User: The target is a receptor L-domain protein from Ancylostoma ceylanicum: MSCMLLTRTTTNTTIECAMPPHLDSNVDFGDCTHLYGPLLVRSDVSHVKLSGKTSEYIYTGCIRINNTKLVDLSFLEKFRDFTAMPNCQQYIAGNEELCVEDPSELREWFPGINIYDNMEPCGDHQCYGGAVTESYLEETAECTTRVGDLIITQWHGKPPNINILYKTKEIHGRLIIYHNQGLGDFDYFKNVEKIGKPSIRGGFAPLT

The starting nanobody is: EVQLVESGGGLVQAGGSLRLSCVASGITVEESALAWYRQPPGNERDWVATIVLGVIAYADSVKGRFTVSRDNAKNTLYLQMNSLEPEDTATYYCWDMNQDIWGQGTLVTVSS

Here is the predicted structure of the unmutated complex.
């Protein structure tokens, strides 16, 4: 990934950069504050992690995400300060692993975006928990709710399909992590909204 | 209909220079996201440079040797290639990133 030809020794200044030709799984925008150009994602990417000093970019471009392995769009929040380029059709289409439950927010951020041919309908899919391995993830790739304990142990680096965990919205049990190597950044449960046992009052009890 | 036509390729000695042109129709180069790519013989296409609304980025392998410019009156994108090396031998393409349209390419051969 190349950032622009910038004479950059200062913070708090405008630093204009061109978007890369395609976003990879890990994108470092460095000191960039303003991004220009269409946003495309390489077809084999399942999750985009952005790094850099800026928490939200001033973005002039258009969103063109098609035929990827993306499982979530959370990274797009950093581009919501958005101005459309002329003559650029916007779409999020043909992403077979991507469920867009509520496209209204995306249409607000990126006016005129077309969202079609992704995973539809979005449904709640329940699976049993257990030891999280490559094969467990493959067998549970559609699941949004995991019932029972999820156990992450004895890893020597992350499974290649770890990004499936970003689909998890609820864990009806404990999340247990111990005796692992090579976890690095570990944000795969950031989309979890409920964890623990259901309570009598319809909520979830804290795990202790 | 969007069309991109590259020209200016040819045979050049190592250390020499060439200027490639990409003439556009159906779009306005000033308002577009455009890129130069190259495909070495027997290899995949490699990104060379991008220009979007006057903001330019270069691949590390060409920084300081290649320069992108444009002539809005002629609706033409240029790639000035200096200090050419045999490793720069490739077919060079321009790409309209907004419309996903490629030109037919122009061959550059750099001999030692």

Where does it sit?

Model: With each chain numbered sequentially, the binder's CDR2 residues Val52 and Val55 cover the target's Glu16 to Ala18, Tyr36, Gly37 and Met85. Binder Glu31 meets target Pro86, framework Trp47 meets Pro21, and Ala33 and Met97 meet Pro38. The CDR3 backbone hydrogen-bonds to target Arg64. All structures and changes in binding here are computed rather than measured.

User: What does Ser32Met do in the binder's CDR1?

Model: It gives a poorer predicted binder. Serine only grazes target Met85, and with methionine no reliable pose emerges, so the cause is unclear.

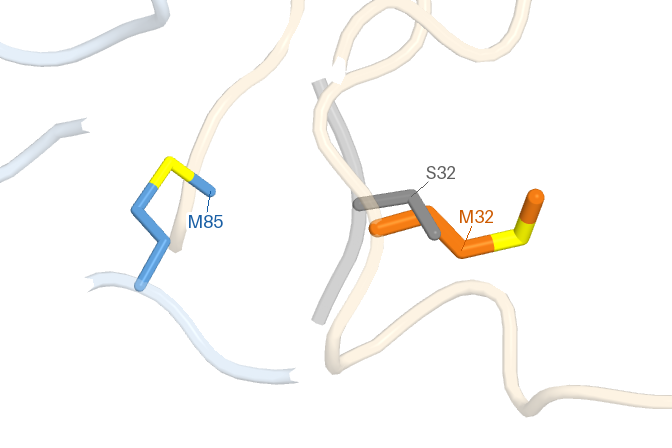
Ser32Met near target Met85, with the old side chain gray, the new one orange and target residues blue. These views use one predicted model apiece and draw its polar contacts as dashes; the text follows the consensus of the predictions, so the two can differ.

User: And Ala57Trp in CDR2?

Model: Predicted binding is much weaker, with no dependable pose. Alanine sits just beside target Ala18, where there may be no room for an indole ring.

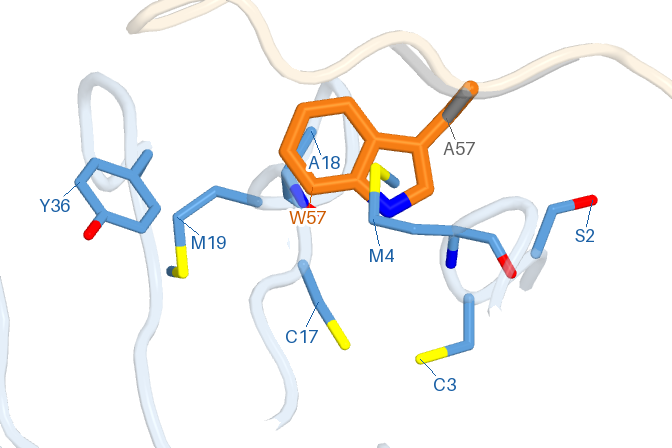
Ala57Trp laid onto the earlier pose, near target Cys17, Ala18, Met19 and Tyr36.

User: What about Ile56Gln, Asn98Glu and Asp100Ser together?

Model: They are computed to be favorable, and this becomes the working design. Position 98 keeps its backbone hydrogen bond to target Arg64 but leaves Cys88. Position 56 makes no lasting contact either way, and 100 still skims Arg64. These contacts do not explain the gain.

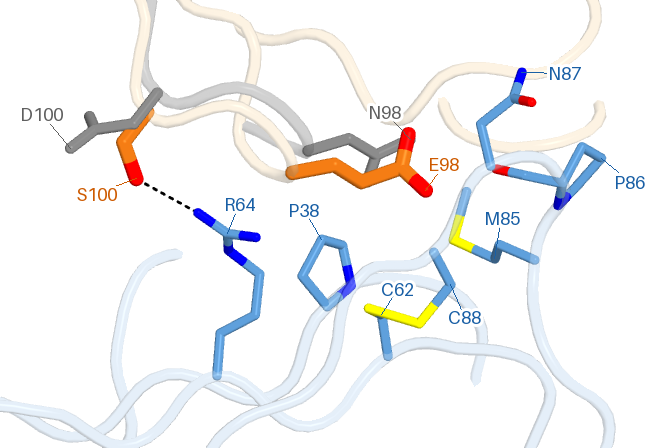
Asn98Glu and Asp100Ser around target Arg64, Asn87 and Cys88.

User: Suppose Met97Phe and Gln99Asn are added in CDR3.

Model: This design is predicted to bind more tightly, and both carry forward. Methionine lay against target Pro38, while phenylalanine also reaches Leu40, Cys62 and Arg64. Position 99 loses its faint touch on Arg64, and Glu98 its backbone bond. A ring covering more nonpolar surface could account for the gain, though the substitutions are not separated.

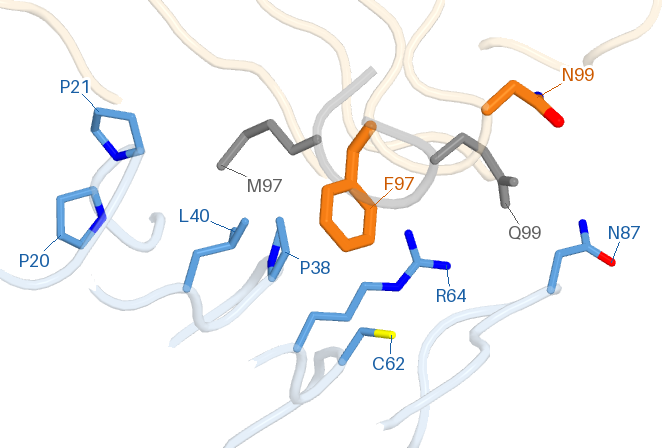
Met97Phe and Gln99Asn by target Pro38, Leu40, Cys62 and Arg64.

User: How does Glu98Leu fare?

Model: It is predicted to stabilize the complex greatly, giving a new working design. Glutamate formed a salt bridge with target Arg64 and rested on Asn87. Leucine packs against Pro38 and Cys62 and restores the backbone bond to Arg64. Binder Phe97 shifts from Cys62 and Arg64 to Pro21, and Val52 gains target Ala18. Burying nonpolar surface here seems worth more than the ion pair.

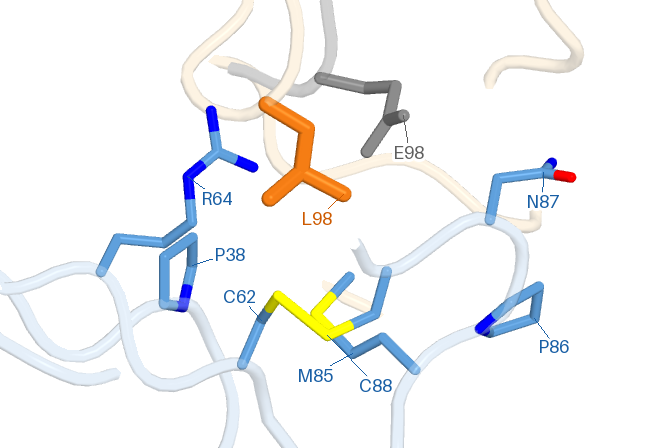
Glu98Leu among target Pro38, Cys62, Arg64 and Asn87.

User: What happens with Ser32Thr, Phe97Asp and Leu98Ser?

Model: The combination is predicted to be strongly deleterious, and no convincing pose forms. Two hydrophobic side chains over target Pro21, Pro38 and Cys62 become small and polar, probably forfeiting their packing. Threonine's share is unknown.

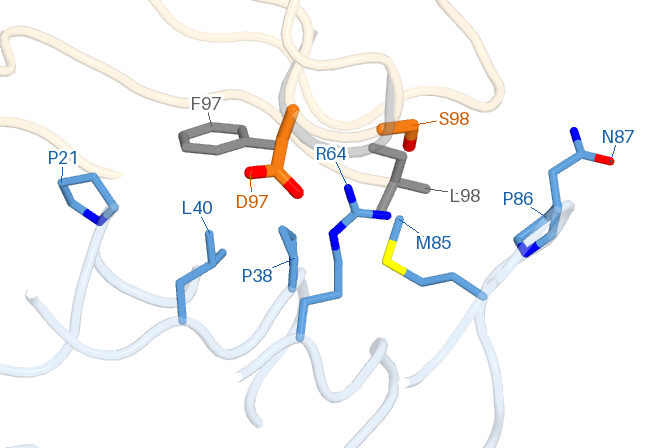
Phe97Asp and Leu98Ser near target Pro21, Pro38 and Arg64.

User: And Glu31Trp with Ala33Ile?

Model: The result is a much poorer predicted binder. Tryptophan only brushes target Pro86, where glutamate packed, while isoleucine adds Gly37 and Met85 to alanine's Pro38 contact. Other contacts form, but binder Leu98 loses Pro38 and Phe97 loses Pro21, suggesting that the added bulk displaces CDR3.

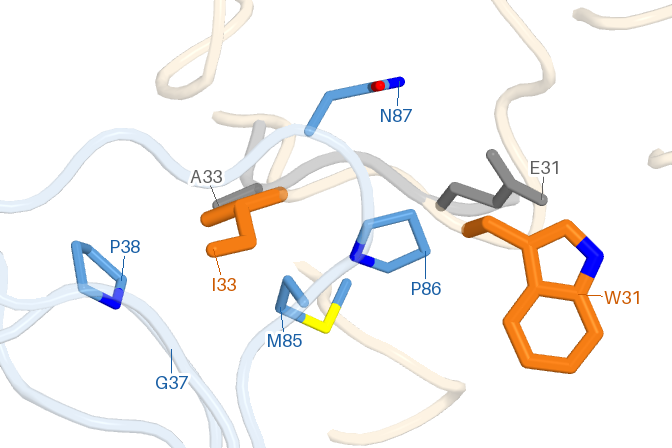
Ala33Ile and Glu31Trp beside target Gly37, Pro38, Met85 and Pro86.

User: How about Ala33Phe and Phe97Tyr?

Model: Together they are computed to be highly unfavorable, leaving no trustworthy pose. Both original residues lie on target Pro38. A ring at 33 might crowd it, or tyrosine's hydroxyl might suit that nonpolar patch poorly.

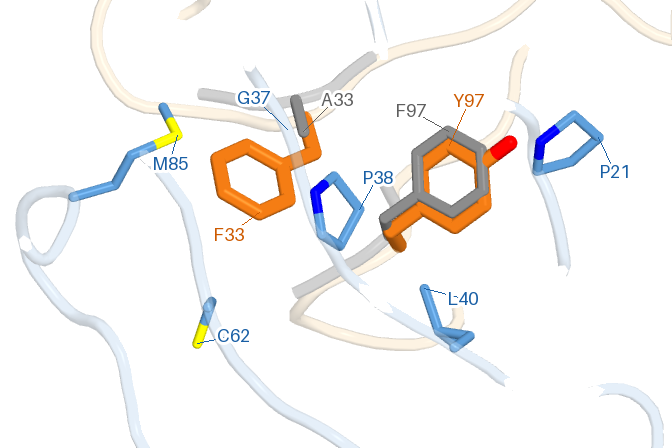
Phe97Tyr and Ala33Phe around target Pro21, Pro38 and Met85.

User: What do Ser32Thr, Ala57Phe and Leu98Ile give?

Model: A design predicted to bind far more weakly, with its placement uncertain. Phenylalanine again puts bulk beside target Ala18, and isoleucine's earlier branching may fit Pro38 and Cys62 less well than leucine. No single substitution can be blamed.

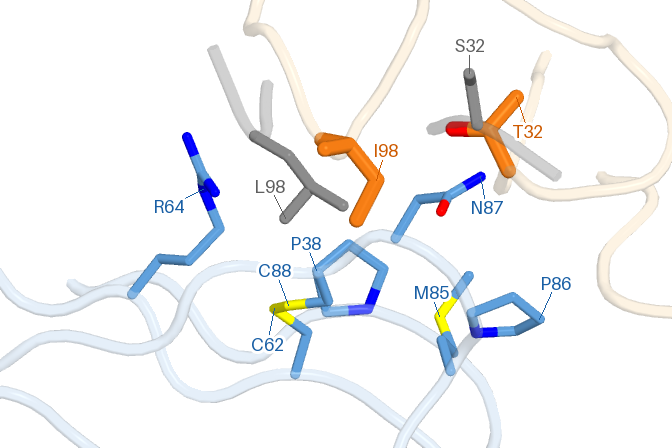
Leu98Ile and Ser32Thr near target Pro38, Cys62, Arg64 and Met85.

User: What is the effect of Phe97Gln alone?

Model: It is predicted to destabilize the complex. Glutamine stays against target Pro38 and trades packing on Pro21 for a hydrogen bond to that residue's backbone. The bond apparently cannot replace an aromatic face against the proline rings.

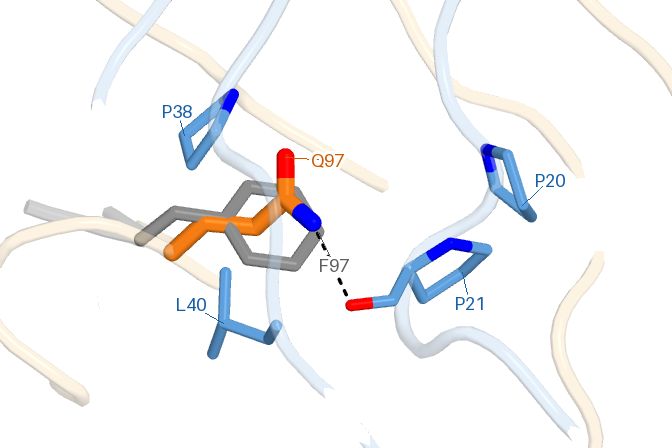
Phe97Gln next to target Pro21 and Pro38.

User: And Glu31Leu, Leu53Ser and Val55Leu?

Model: Predicted binding weakens. Each keeps its target partners: Pro86 for 31, Tyr36 for 53, and Glu16 to Ala18 plus Tyr36 for 55. Binder Leu98 does slip off Pro38, but the contacts say little about which substitution matters.

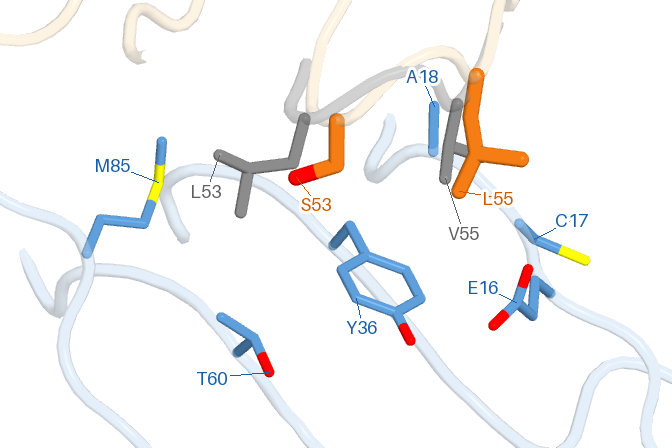
Val55Leu and Leu53Ser by target Glu16, Cys17, Ala18 and Tyr36.

User: What about Glu31Asp, Val55Pro and Leu98Gln?

Model: These are computed to be very unfavorable. The shorter aspartate hardly reaches target Pro86, and proline loses Glu16. Glutamine keeps the backbone bond to Arg64 and adds a hydrogen bond to Pro86's backbone, but gives up Pro38 and Cys62. Again, polar bonds seem not to repay lost packing.

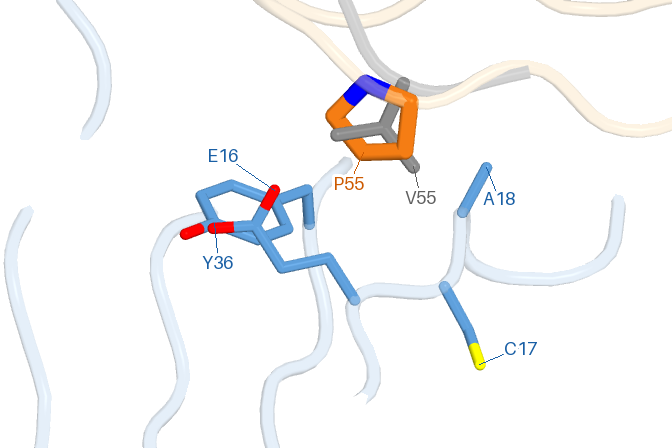
Val55Pro against target Glu16, Cys17, Ala18 and Tyr36.

User: How do Leu53Ile, Val55Ser and Leu98Trp compare?

Model: They make a far poorer predicted binder, without a credible pose. Serine may cover less of the target's Glu16 to Ala18 strand, tryptophan may overfill the space by Cys62, and isoleucine reshapes a contact with Tyr36. Their effects cannot be told apart.

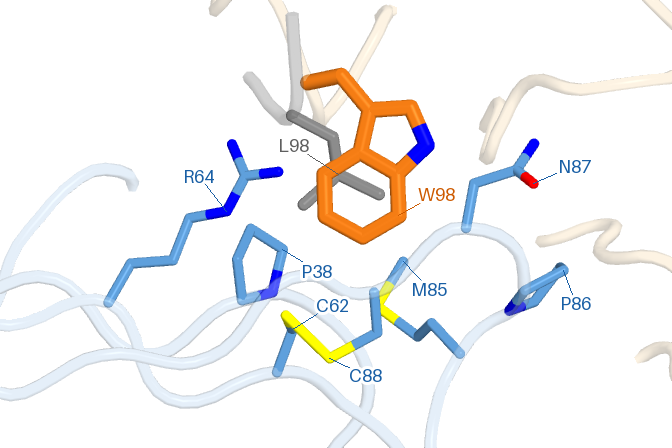
Leu98Trp near target Pro38, Cys62 and Arg64.

User: What does Ala33Trp do by itself?

Model: It is predicted to be markedly deleterious. Tryptophan keeps target Pro38 and adds Met85, but binder Glu31 loses Pro86, Leu98 loses Pro38, and Phe97 moves from Pro21 to Cys62 and Arg64. As with isoleucine, a larger residue here appears to push its neighbors out of place.

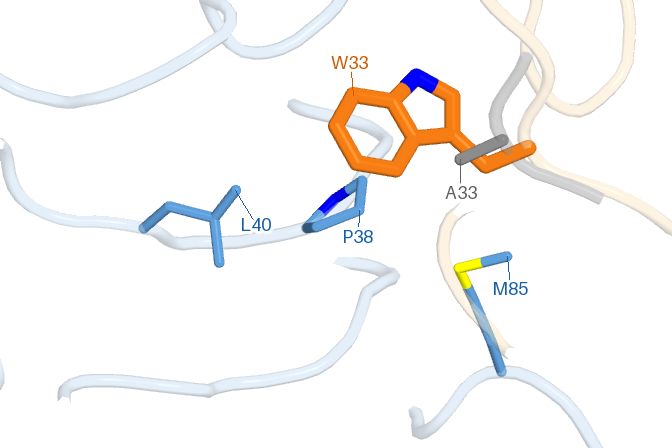
Ala33Trp beside target Pro38, Leu40 and Met85.

User: And Val55Tyr with Leu98Lys?

Model: The pair is predicted to destabilize the complex severely, and the binder docks differently. Tyrosine retains target Cys17 and Ala18 but loses Glu16 and Tyr36. Lysine holds no stable contact, perhaps because its charge suits neither the nonpolar patch nor the positive Arg64.

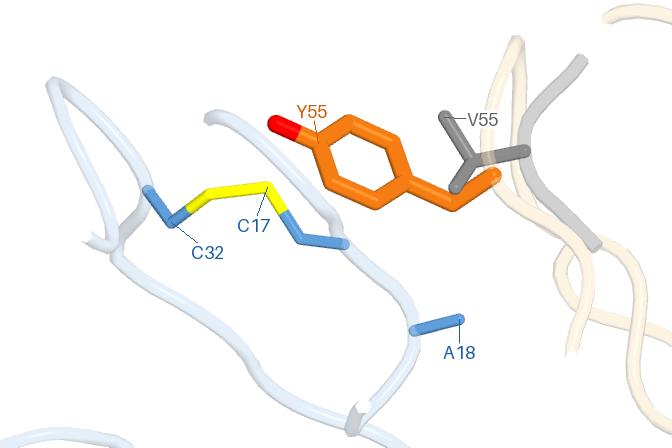
Val55Tyr near target Cys17, Ala18 and Cys32, with the old binder laid onto the new pose.

User: Which design is best overall, and what does this target want?

Model: The best carries Ile56Gln, Met97Phe, Asn98Leu, Gln99Asn and Asp100Ser, and is predicted to bind far more tightly than the start, with a confidently modelled interface: EVQLVESGGGLVQAGGSLRLSCVASGITVEESALAWYRQPPGNERDWVATIVLGVQAYADSVKGRFTVSRDNAKNTLYLQMNSLEPEDTATYYCWDFLNSIWGQGTLVTVSS

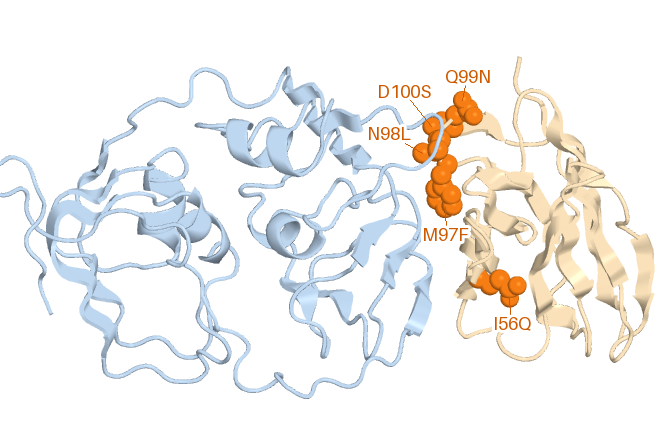
The final complex, with the target pale blue, the binder pale orange and side chains that differ from the start as orange spheres.

The predictions favor a hydrophobic CDR3 pair: phenylalanine at 97 against target Pro21 and Pro38, and leucine at 98 against Pro38 and Cys62, its backbone bonded to Arg64. Binder Val52, Leu53 and Val55 supply aliphatic packing around target Tyr36 and Ala18, while Trp47 rests on Pro21 and Glu31 on Pro86, though none of these is varied alone.

They also favor keeping binder positions 32, 33 and 57 small. The changes to avoid are added bulk there and polar or charged replacements at 97 and 98, even ones that offer a hydrogen bond or salt bridge.